# Designing a minibinder against a DUF2325 domain-containing protein

The target is a DUF2325 domain-containing protein from Nitrosomonadaceae.

Target sequence: MTALIVGGDYTQTLKRELLAYGLRRVEHWDGRQPRFAKRPIPNSARLVVILYDFVSHSVANALKQQANKNGVPLVFCRGSTHELRRKLESMELSRLPCHRLR

Starting binder: SEEEIIRLLLELERLLESALRKVRSGEADSDEILKMLSEAGKLFSKIEKAMEKSGDVSPEVKRMREILEEKMDVFAEEAEEVYNNN

Predicted structure:
């Protein structure tokens, strides 16, 4: 089970938060490079986190279309661990297959 | 630089009020949602940098920032729901 973080320059604290929540892997994409608008999300993706201050519209919209088509939840985050933790807790029963996996 | 911080906070408040109204009314399409989120995020980042540089901001300015941060979180949650359903 993979989370995809899109955007941001320093995502290590966000990666730790997602891993602590129970995802097994976190992948990070720059979000400003146009090639990511055409890059398929990983087959193992179970969550897409868009750091909305750091992503182009074309990348965000393309990822939304992929996420919707594959039934993968997509969330907005400005990049704080507190914000992400709150969001994960509010959605865990409806969006992730298992919470708190290690 | 407290005057600049207050100006930015007031600008963010106006943006969030307009943005929330548009999201709740269903007027905003996906590109407008992303634009409003980006504008709010950029303003918030500017505020954080300005407060960091100032180093000595009044408790009232800190309270304004906290209030608008919560409003921004509400906006982001509602925008996310509409964006995913668009």
């Amino acid at each position: 089970m993979t989370a995809l973080i899109v955007g941001g320059d320093y995502t290590q604290t966000l990666k730790r938060e997602l891993l602590a929540y129970g995802l097994r892997r976190v992948e990070h994409w720059d979000g400003r490079q146009p090639r990511f608008a055409k890059r398929p999300i990983p087959n193992s993706a179970r969550l897409v986190v868009i750091l909305y201050d750091f992503v182009s519209h074309s990348v965000a919209n393309a990822l939304k279309q992929q996420a919707n088509k594959n039934g993968v939840p997509l969330v907005f985050c400005r990049g704080s661990t507190h914000e992400l933790r709150r969001k994960l807790e509010s959605m865990e029963l409806s969006r992730l297959p298992c919470h708190r996996l290690r | 630089s407290e005057e600049e911080i207050i100006r930015l906070l007031l600008e963010l408040e106006r943006l969030l009020e307009s943005a929330l109204r548009k999201v709740r009314s269903g007027e905003a399409d996906s590109d407008e949602i992303l634009k409003m989120l980006s504008e709010a995020g950029k303003l918030f980042s500017k505020i954080e940098k300005a407060m960091e540089k100032s180093g000595d901001v009044s408790p009232e300015v800190k309270r304004m920032r906290e209030i608008l941060e919560e409003k921004m979180d509400v906006f982001a949650e509602e925008a996310e729901e509409v964006y995913n359903n668009n």

Every structure and effect on binding described here is a computed estimate, with no measurement behind it.

1. Problem: How does the starting binder respond to Lys35Val and Phe44Leu in helix 2, with Glu69Leu and Glu77Arg in helix 3? Solution: Predicted affinity is far lower, and the binder cannot be placed reliably. Its Glu69 and Glu77 originally form salt bridges with target Arg78 and Arg86, while Lys35 and Phe44 only graze the surface. Removing both acids and putting a positive charge near an arginine may explain the loss. The starting design stays.

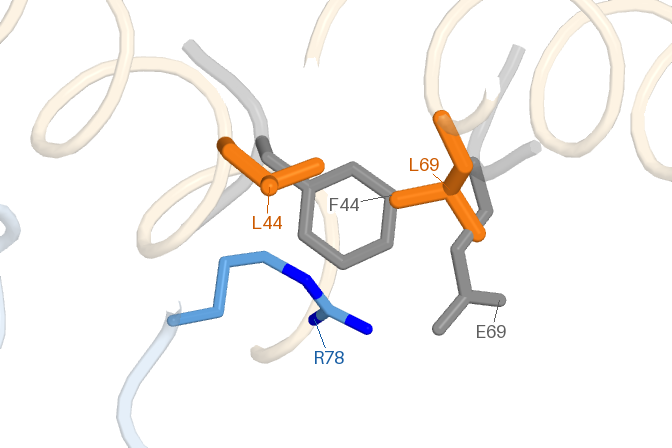
Glu69Leu and Phe44Leu near target Arg78, with old side chains gray, new ones orange and target residues blue. Each close-up shows one of several predicted models, with close polar atoms joined by dashes; the text counts only contacts that most of the models share.

2. Problem: What do Glu13Asp in helix 1 and Ser45Arg in helix 2 do to the starting binder? Solution: They are predicted to improve binding. Position 13 makes no lasting contact with either side chain. Ser45 hardly reaches target Asp53, whereas the long, positive arginine forms a salt bridge with it and lies against both Asp53 and Phe54. That is the likelier source of the gain. Both substitutions carry forward.

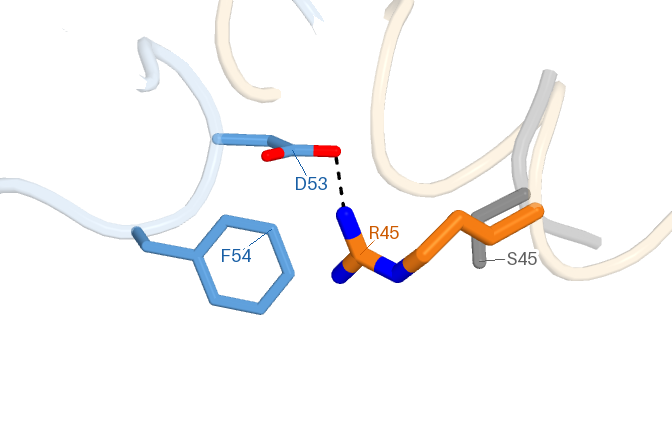
Ser45Arg beside target Asp53 and Phe54.

3. Problem: How does design 2 fare with Leu37Val and Lys42His in helix 2, Ala79Phe in helix 3 and Asn86Trp at the tail? Solution: It ranks far lower, with no dependable bound structure. Of the four binder residues, only Leu37 makes substantial contact beforehand, against target Tyr52 and Phe76. Valine may be too short to reach these rings, or the new aromatic side chains may crowd the interface. Design 2 remains the best design so far.

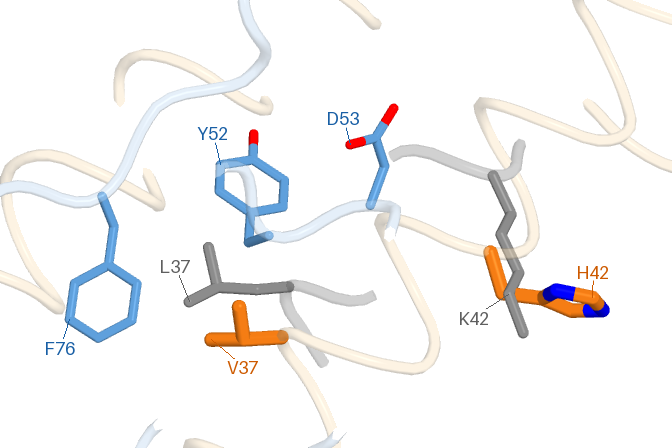
Leu37Val and Lys42His with target Tyr52, Asp53 and Phe76.

4. Problem: What happens with Leu37Asn and Glu69Pro? Solution: This design is expected to be a much weaker binder, and its position on the target is uncertain. Polar asparagine is a poor substitute for leucine against target Tyr52 and Phe76. Proline cannot keep the salt bridge to target Arg78 and may also distort helix 3. Either could be responsible, and neither is kept.

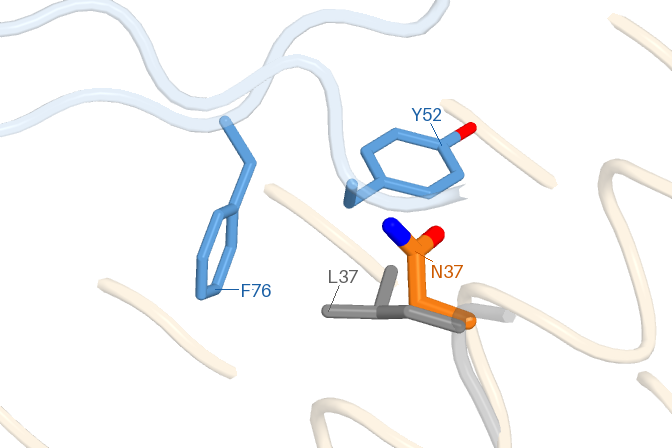
Leu37Asn near target Tyr52 and Phe76, with the variant laid onto the earlier design's pose.

5. Problem: What is the effect of Arg45Tyr with Asp73Lys in helix 3? Solution: Binding is predicted to be far worse, and no convincing complex emerges. In design 2, binder Arg45 pairs with target Asp53, and binder Asp73 with target Arg78. Tyrosine removes the first charge and lysine reverses the second. Any relief of the repulsion between Asp73 and target Glu83 seems insufficient to compensate. Design 2 stands.

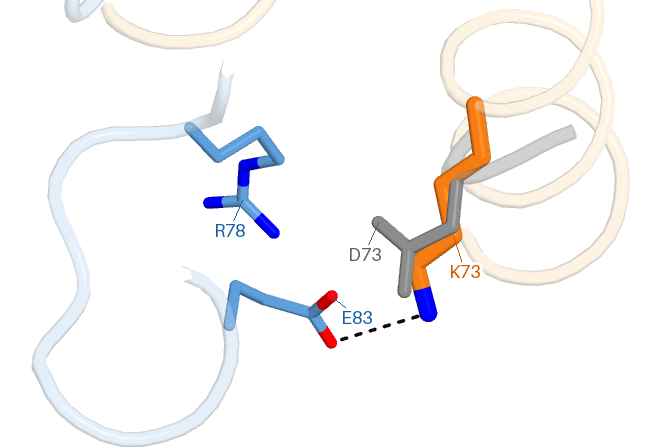
Asp73Lys near target Arg78 and Glu83.

6. Problem: Where does the combination of Leu37Ile and Glu80Lys, in helix 3, rank? Solution: Far lower than design 2, which is retained; the variant has no trustworthy pose. Binder Glu80 rests on target Val75 and Phe76, hydrogen-bonds to the Phe76 backbone and pairs with Lys87. A lysine there probably loses the hydrogen bond and repels Lys87. Isoleucine may also fit the target's aromatic rings differently from leucine, so the blame cannot be assigned.

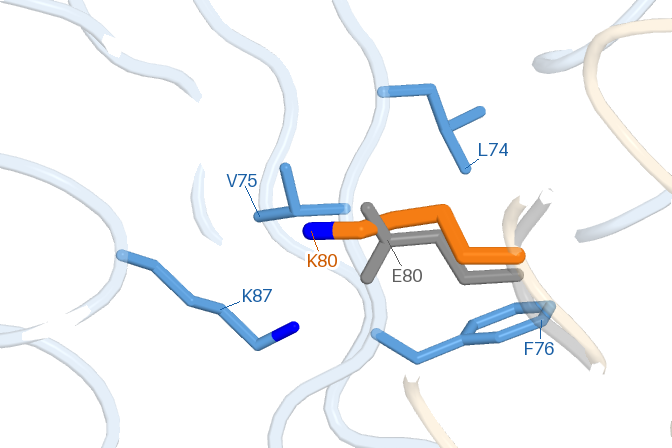
Glu80Lys near target Leu74, Val75, Phe76 and Lys87, with the variant laid onto the earlier design's pose.

7. Problem: What follows from Ala76Val and Tyr83Phe, both in helix 3? Solution: Predicted affinity is higher. Valine keeps alanine's contact with target Tyr52 and offers more nonpolar surface. Phenylalanine gives up tyrosine's hydrogen bonds to target Ala60, Asn61 and Lys64, but packs against Ala60, Lys64, Leu74 and Phe76. Binder Phe44 also settles against target Arg78. Nonpolar fit may matter more here than the hydroxyl, though the substitutions are not tested separately. This becomes the best design so far.

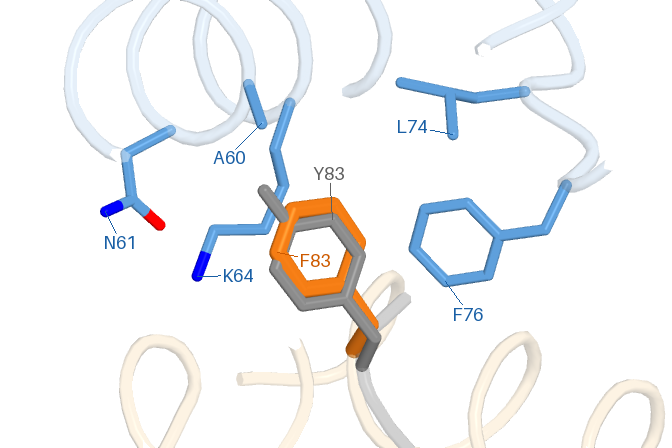
Tyr83Phe among target Ala60, Asn61, Lys64, Leu74 and Phe76.

8. Problem: How do Ser30Ala in helix 2 and Glu69Leu affect design 7? Solution: Predicted affinity is essentially unchanged. The binder loses the hydrogen bond from Ser30 to target Lys64 and the salt bridge from Glu69 to target Arg78, and both replacements merely brush the surface. These polar contacts appear dispensable, which suggests that Glu69Leu alone does not account for design 1. Design 7 stays.

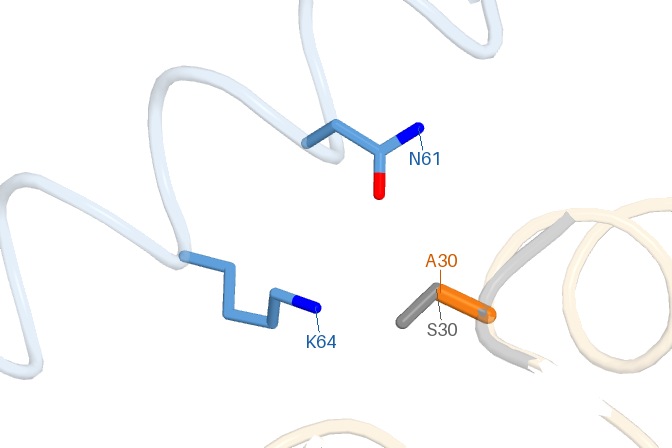
Ser30Ala near target Asn61 and Lys64.

9. Problem: What comes of Ser30Asp and Asp31Asn in helix 2, with Asp73Asn and Glu77Asp in helix 3? Solution: The design is expected to be a stronger binder. Asp30 turns a hydrogen bond to target Lys64 into a salt bridge, while Asn31 keeps the bond to target Asn61 and drops the one to His57. Asn73 trades salt bridges with target Arg78 and Arg86 for a hydrogen bond to the first and packing on the second. Asp77 pairs with target Arg86 and Lys87, where Glu77 has no stable contact in design 7. Better placement of negative charge may explain the gain. All four substitutions carry forward.

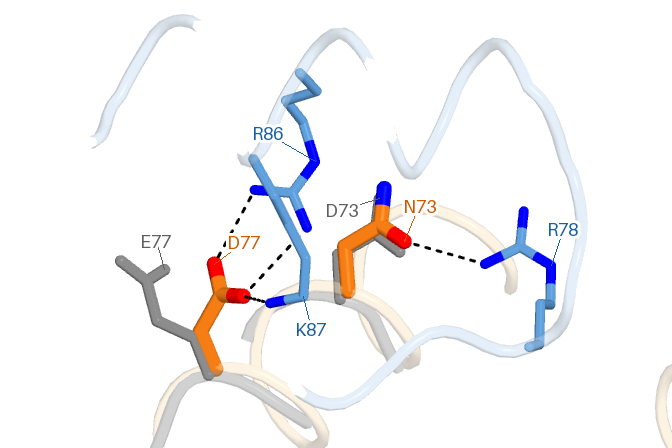
Asp73Asn and Glu77Asp with target Arg78, Arg86 and Lys87.

10. Problem: How does design 9 respond to Met72Thr, Asp77Ser and Asn84Gln in helix 3, plus Asn86His? Solution: They are predicted to impair binding. Thr72 largely loses methionine's contact with target Tyr52, Ser77 loses the salt bridges to target Arg86 and Lys87, and binder Glu80 releases the target's Phe76 backbone. His86 stays peripheral. Gln84 adds contacts with target Asn68, Val72 and Leu74, and binder Glu70 picks up target Arg86, but these apparently fail to cover the losses. Design 9 is kept.

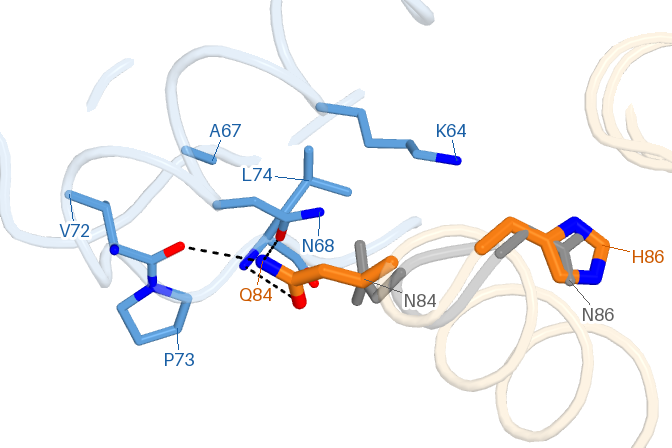
Asn84Gln and Asn86His near target Lys64, Asn68, Val72 and Leu74.

11. Problem: What do Phe44Glu and Val76Ile produce together? Solution: A design that ranks much lower. Glu44 replaces packing against target Arg78 with a salt bridge, but binder Glu69 loses its hold on that arginine. Ile76 touches target Tyr52 and Arg78 instead of Tyr52 and Phe76, and binder Met72 comes off Tyr52. The new charge pair seems only to replace an old one while nonpolar packing suffers. Both substitutions are dropped.

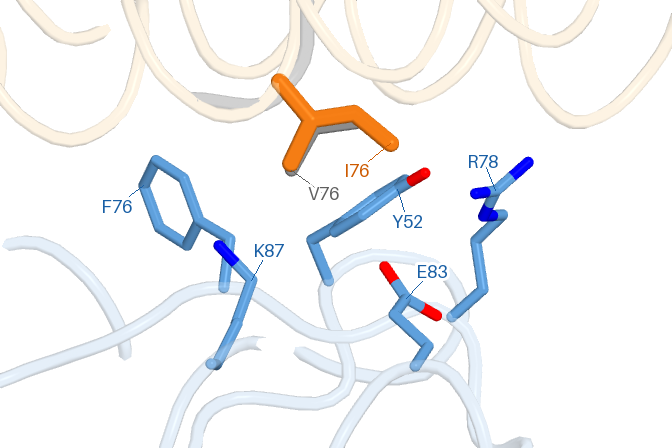
Val76Ile with target Tyr52, Phe76 and Arg78.

12. Problem: What if the binder takes Asp30Asn and Asn73Asp? Solution: It ranks about level with design 9, which stays. Position 30 loses its salt bridge to target Lys64, as binder Phe83 loses its backbone hydrogen bond to the same residue. Asp73 regains salt bridges with target Arg78 and Arg86 but sits near the like charge of target Glu83. These effects may cancel, or each may be small.

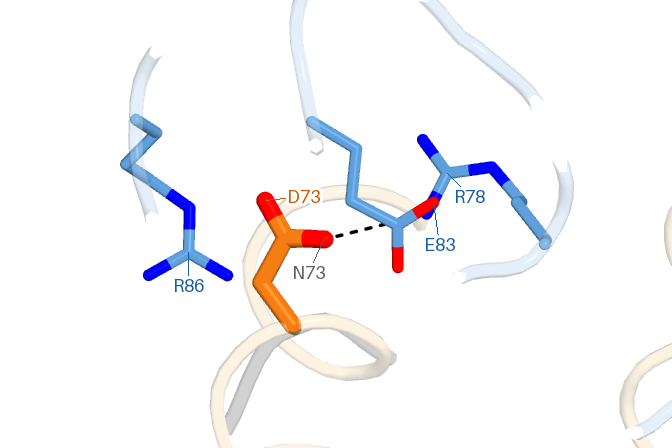
Asn73Asp among target Arg78, Glu83 and Arg86.

13. Problem: How do Asp30Pro, Leu34Tyr, Phe44Leu and Arg45Gln, all in helix 2, change the prediction? Solution: The design is predicted to bind far worse. Tyr34 keeps leucine's contacts with target His57, Ala60 and Phe76 and extends to Tyr52, Val55 and Ser56, while Leu44 still rests on target Arg78. However, Pro30 and Gln45 lose the salt bridges to target Lys64 and Asp53, and binder Asn31 and Asn73 lose their hydrogen bonds. The larger ring or the proline may shift the helix. Design 9 remains.

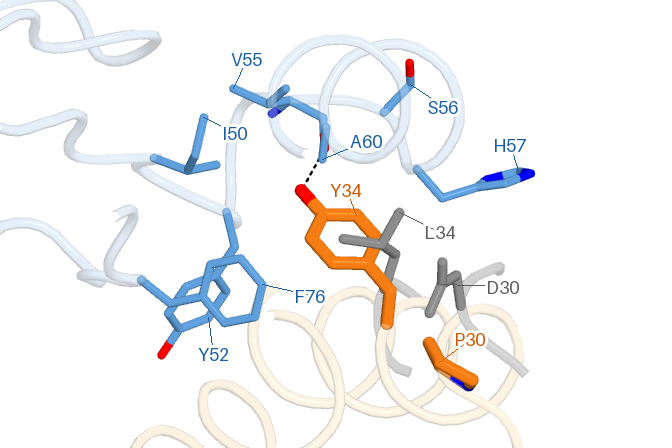
Leu34Tyr and Asp30Pro, with target Tyr52, Val55, Ser56, His57, Ala60 and Phe76.

14. Problem: What is the result of Asp30Asn with Lys42Gln? Solution: Predicted affinity holds steady, so design 9 is retained. Position 42 only skims target Asp53 with either side chain. Target Lys64 again loses its salt bridge with position 30 and its backbone hydrogen bond with binder Phe83. Taken with design 12, this suggests that the charge at position 30 contributes little.

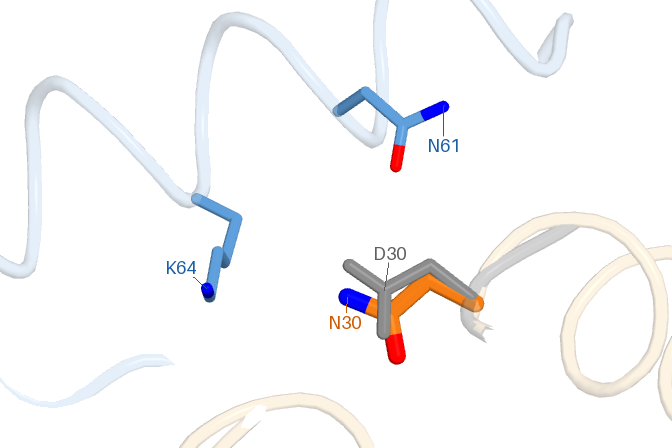
Asp30Asn near target Asn61 and Lys64.

15. Problem: How do Asn84Thr and Asn86Arg, at the binder's C-terminal end, compare with design 9? Solution: They are predicted to bind about equally well. Thr84 keeps the backbone hydrogen bond to target Asn68 and packs against target Leu74 instead of bonding to its backbone. Binder Arg86 adds a backbone hydrogen bond to target Lys64, while binder Met72 leaves target Tyr52. This end appears tolerant, but neither substitution is adopted.

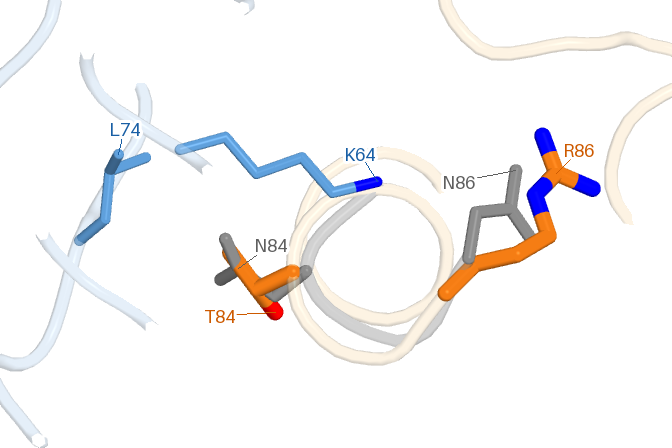
Asn84Thr and Asn86Arg near target Lys64 and Leu74.

16. Problem: What happens with Lys35Glu, Leu37Arg, Glu69Ser and Ala79Phe? Solution: Predicted affinity is much lower, with no credible bound arrangement. Arginine puts a long, charged side chain where leucine meets target Tyr52 and Phe76, and phenylalanine adds bulk where alanine only just reaches Phe76. These seem likelier causes than replacing peripheral Lys35, or Glu69, whose salt bridge appears expendable in design 8. Design 9 stands.

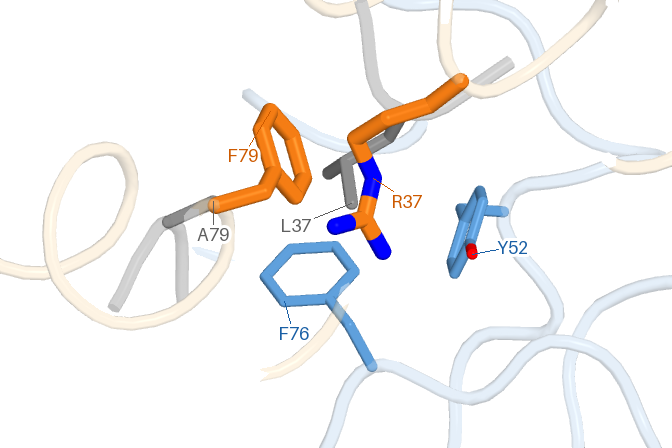
Leu37Arg and Ala79Phe near target Tyr52 and Phe76.

17. Problem: How does the binder fare with Arg45Lys and Phe83Arg? Solution: It is expected to be a far weaker binder. Lys45 touches target Asp53 without keeping the salt bridge. Arg83 abandons phenylalanine's site among target Ala60, Lys64, Leu74 and Phe76 and only brushes Asn68, while binder Asn31, Asn73 and Asn84 each lose a hydrogen bond. A charged side chain probably suits this largely nonpolar site poorly. Neither substitution is kept.

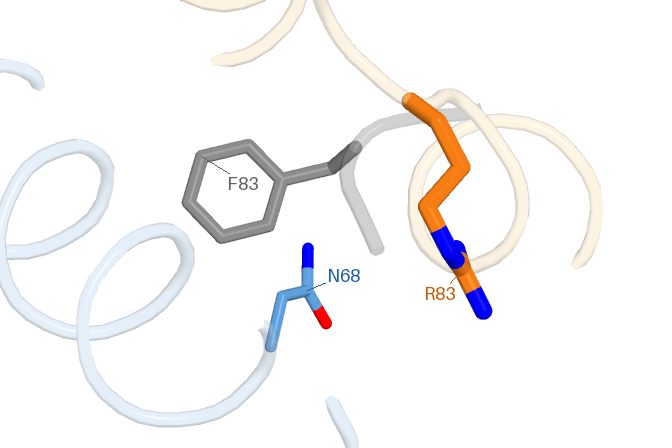
Phe83Arg near target Asn68, with the old binder laid onto the new pose.

Design 9 is the best overall. It ranks far higher than the start, has a confidently predicted interface, and carries Glu13Asp, Ser30Asp, Asp31Asn, Ser45Arg, Asp73Asn, Ala76Val, Glu77Asp and Tyr83Phe.

Final binder: SEEEIIRLLLELDRLLESALRKVRSGEADDNEILKMLSEAGKLFRKIEKAMEKSGDVSPEVKRMREILEEKMNVFVDEAEEVFNNN

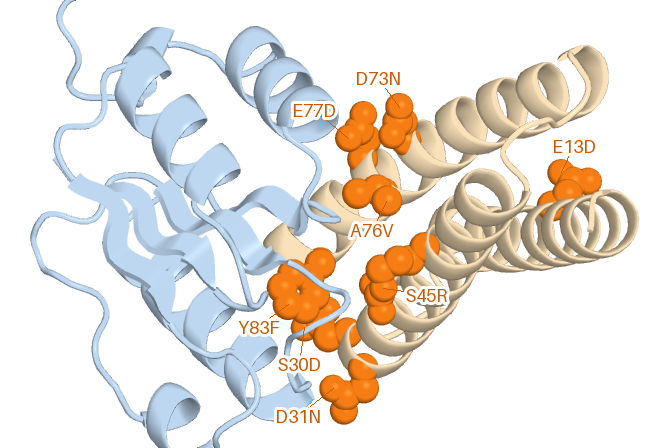
The whole final complex, with the target pale blue, the binder pale orange and side chains that differ from the start as orange spheres.

What does this target want from a binder? The predictions favor a nonpolar center on helices 2 and 3: binder Leu34, Leu37, Met72, Val76 and Phe83 covering target Tyr52, Ala60, Leu74 and Phe76, with binder Phe44 against target Arg78. Around it they favor arginine at binder position 45 for target Asp53, and the acids Asp77 and Glu80 for the basic patch of target Arg86 and Lys87. Position 73 accepts asparagine or aspartate, and positions 30, 42, 69, 84 and 86 appear to allow some variation.

Since substitutions always come in groups, the cautions are inferences. The predictions argue against replacing Leu37, adding bulk at binder positions 34, 76 or 79, introducing proline into the contacting helices, and placing positive charge at binder positions 73, 77, 80 or 83. They favor preserving the fit of the nonpolar center over adding contacts at its expense.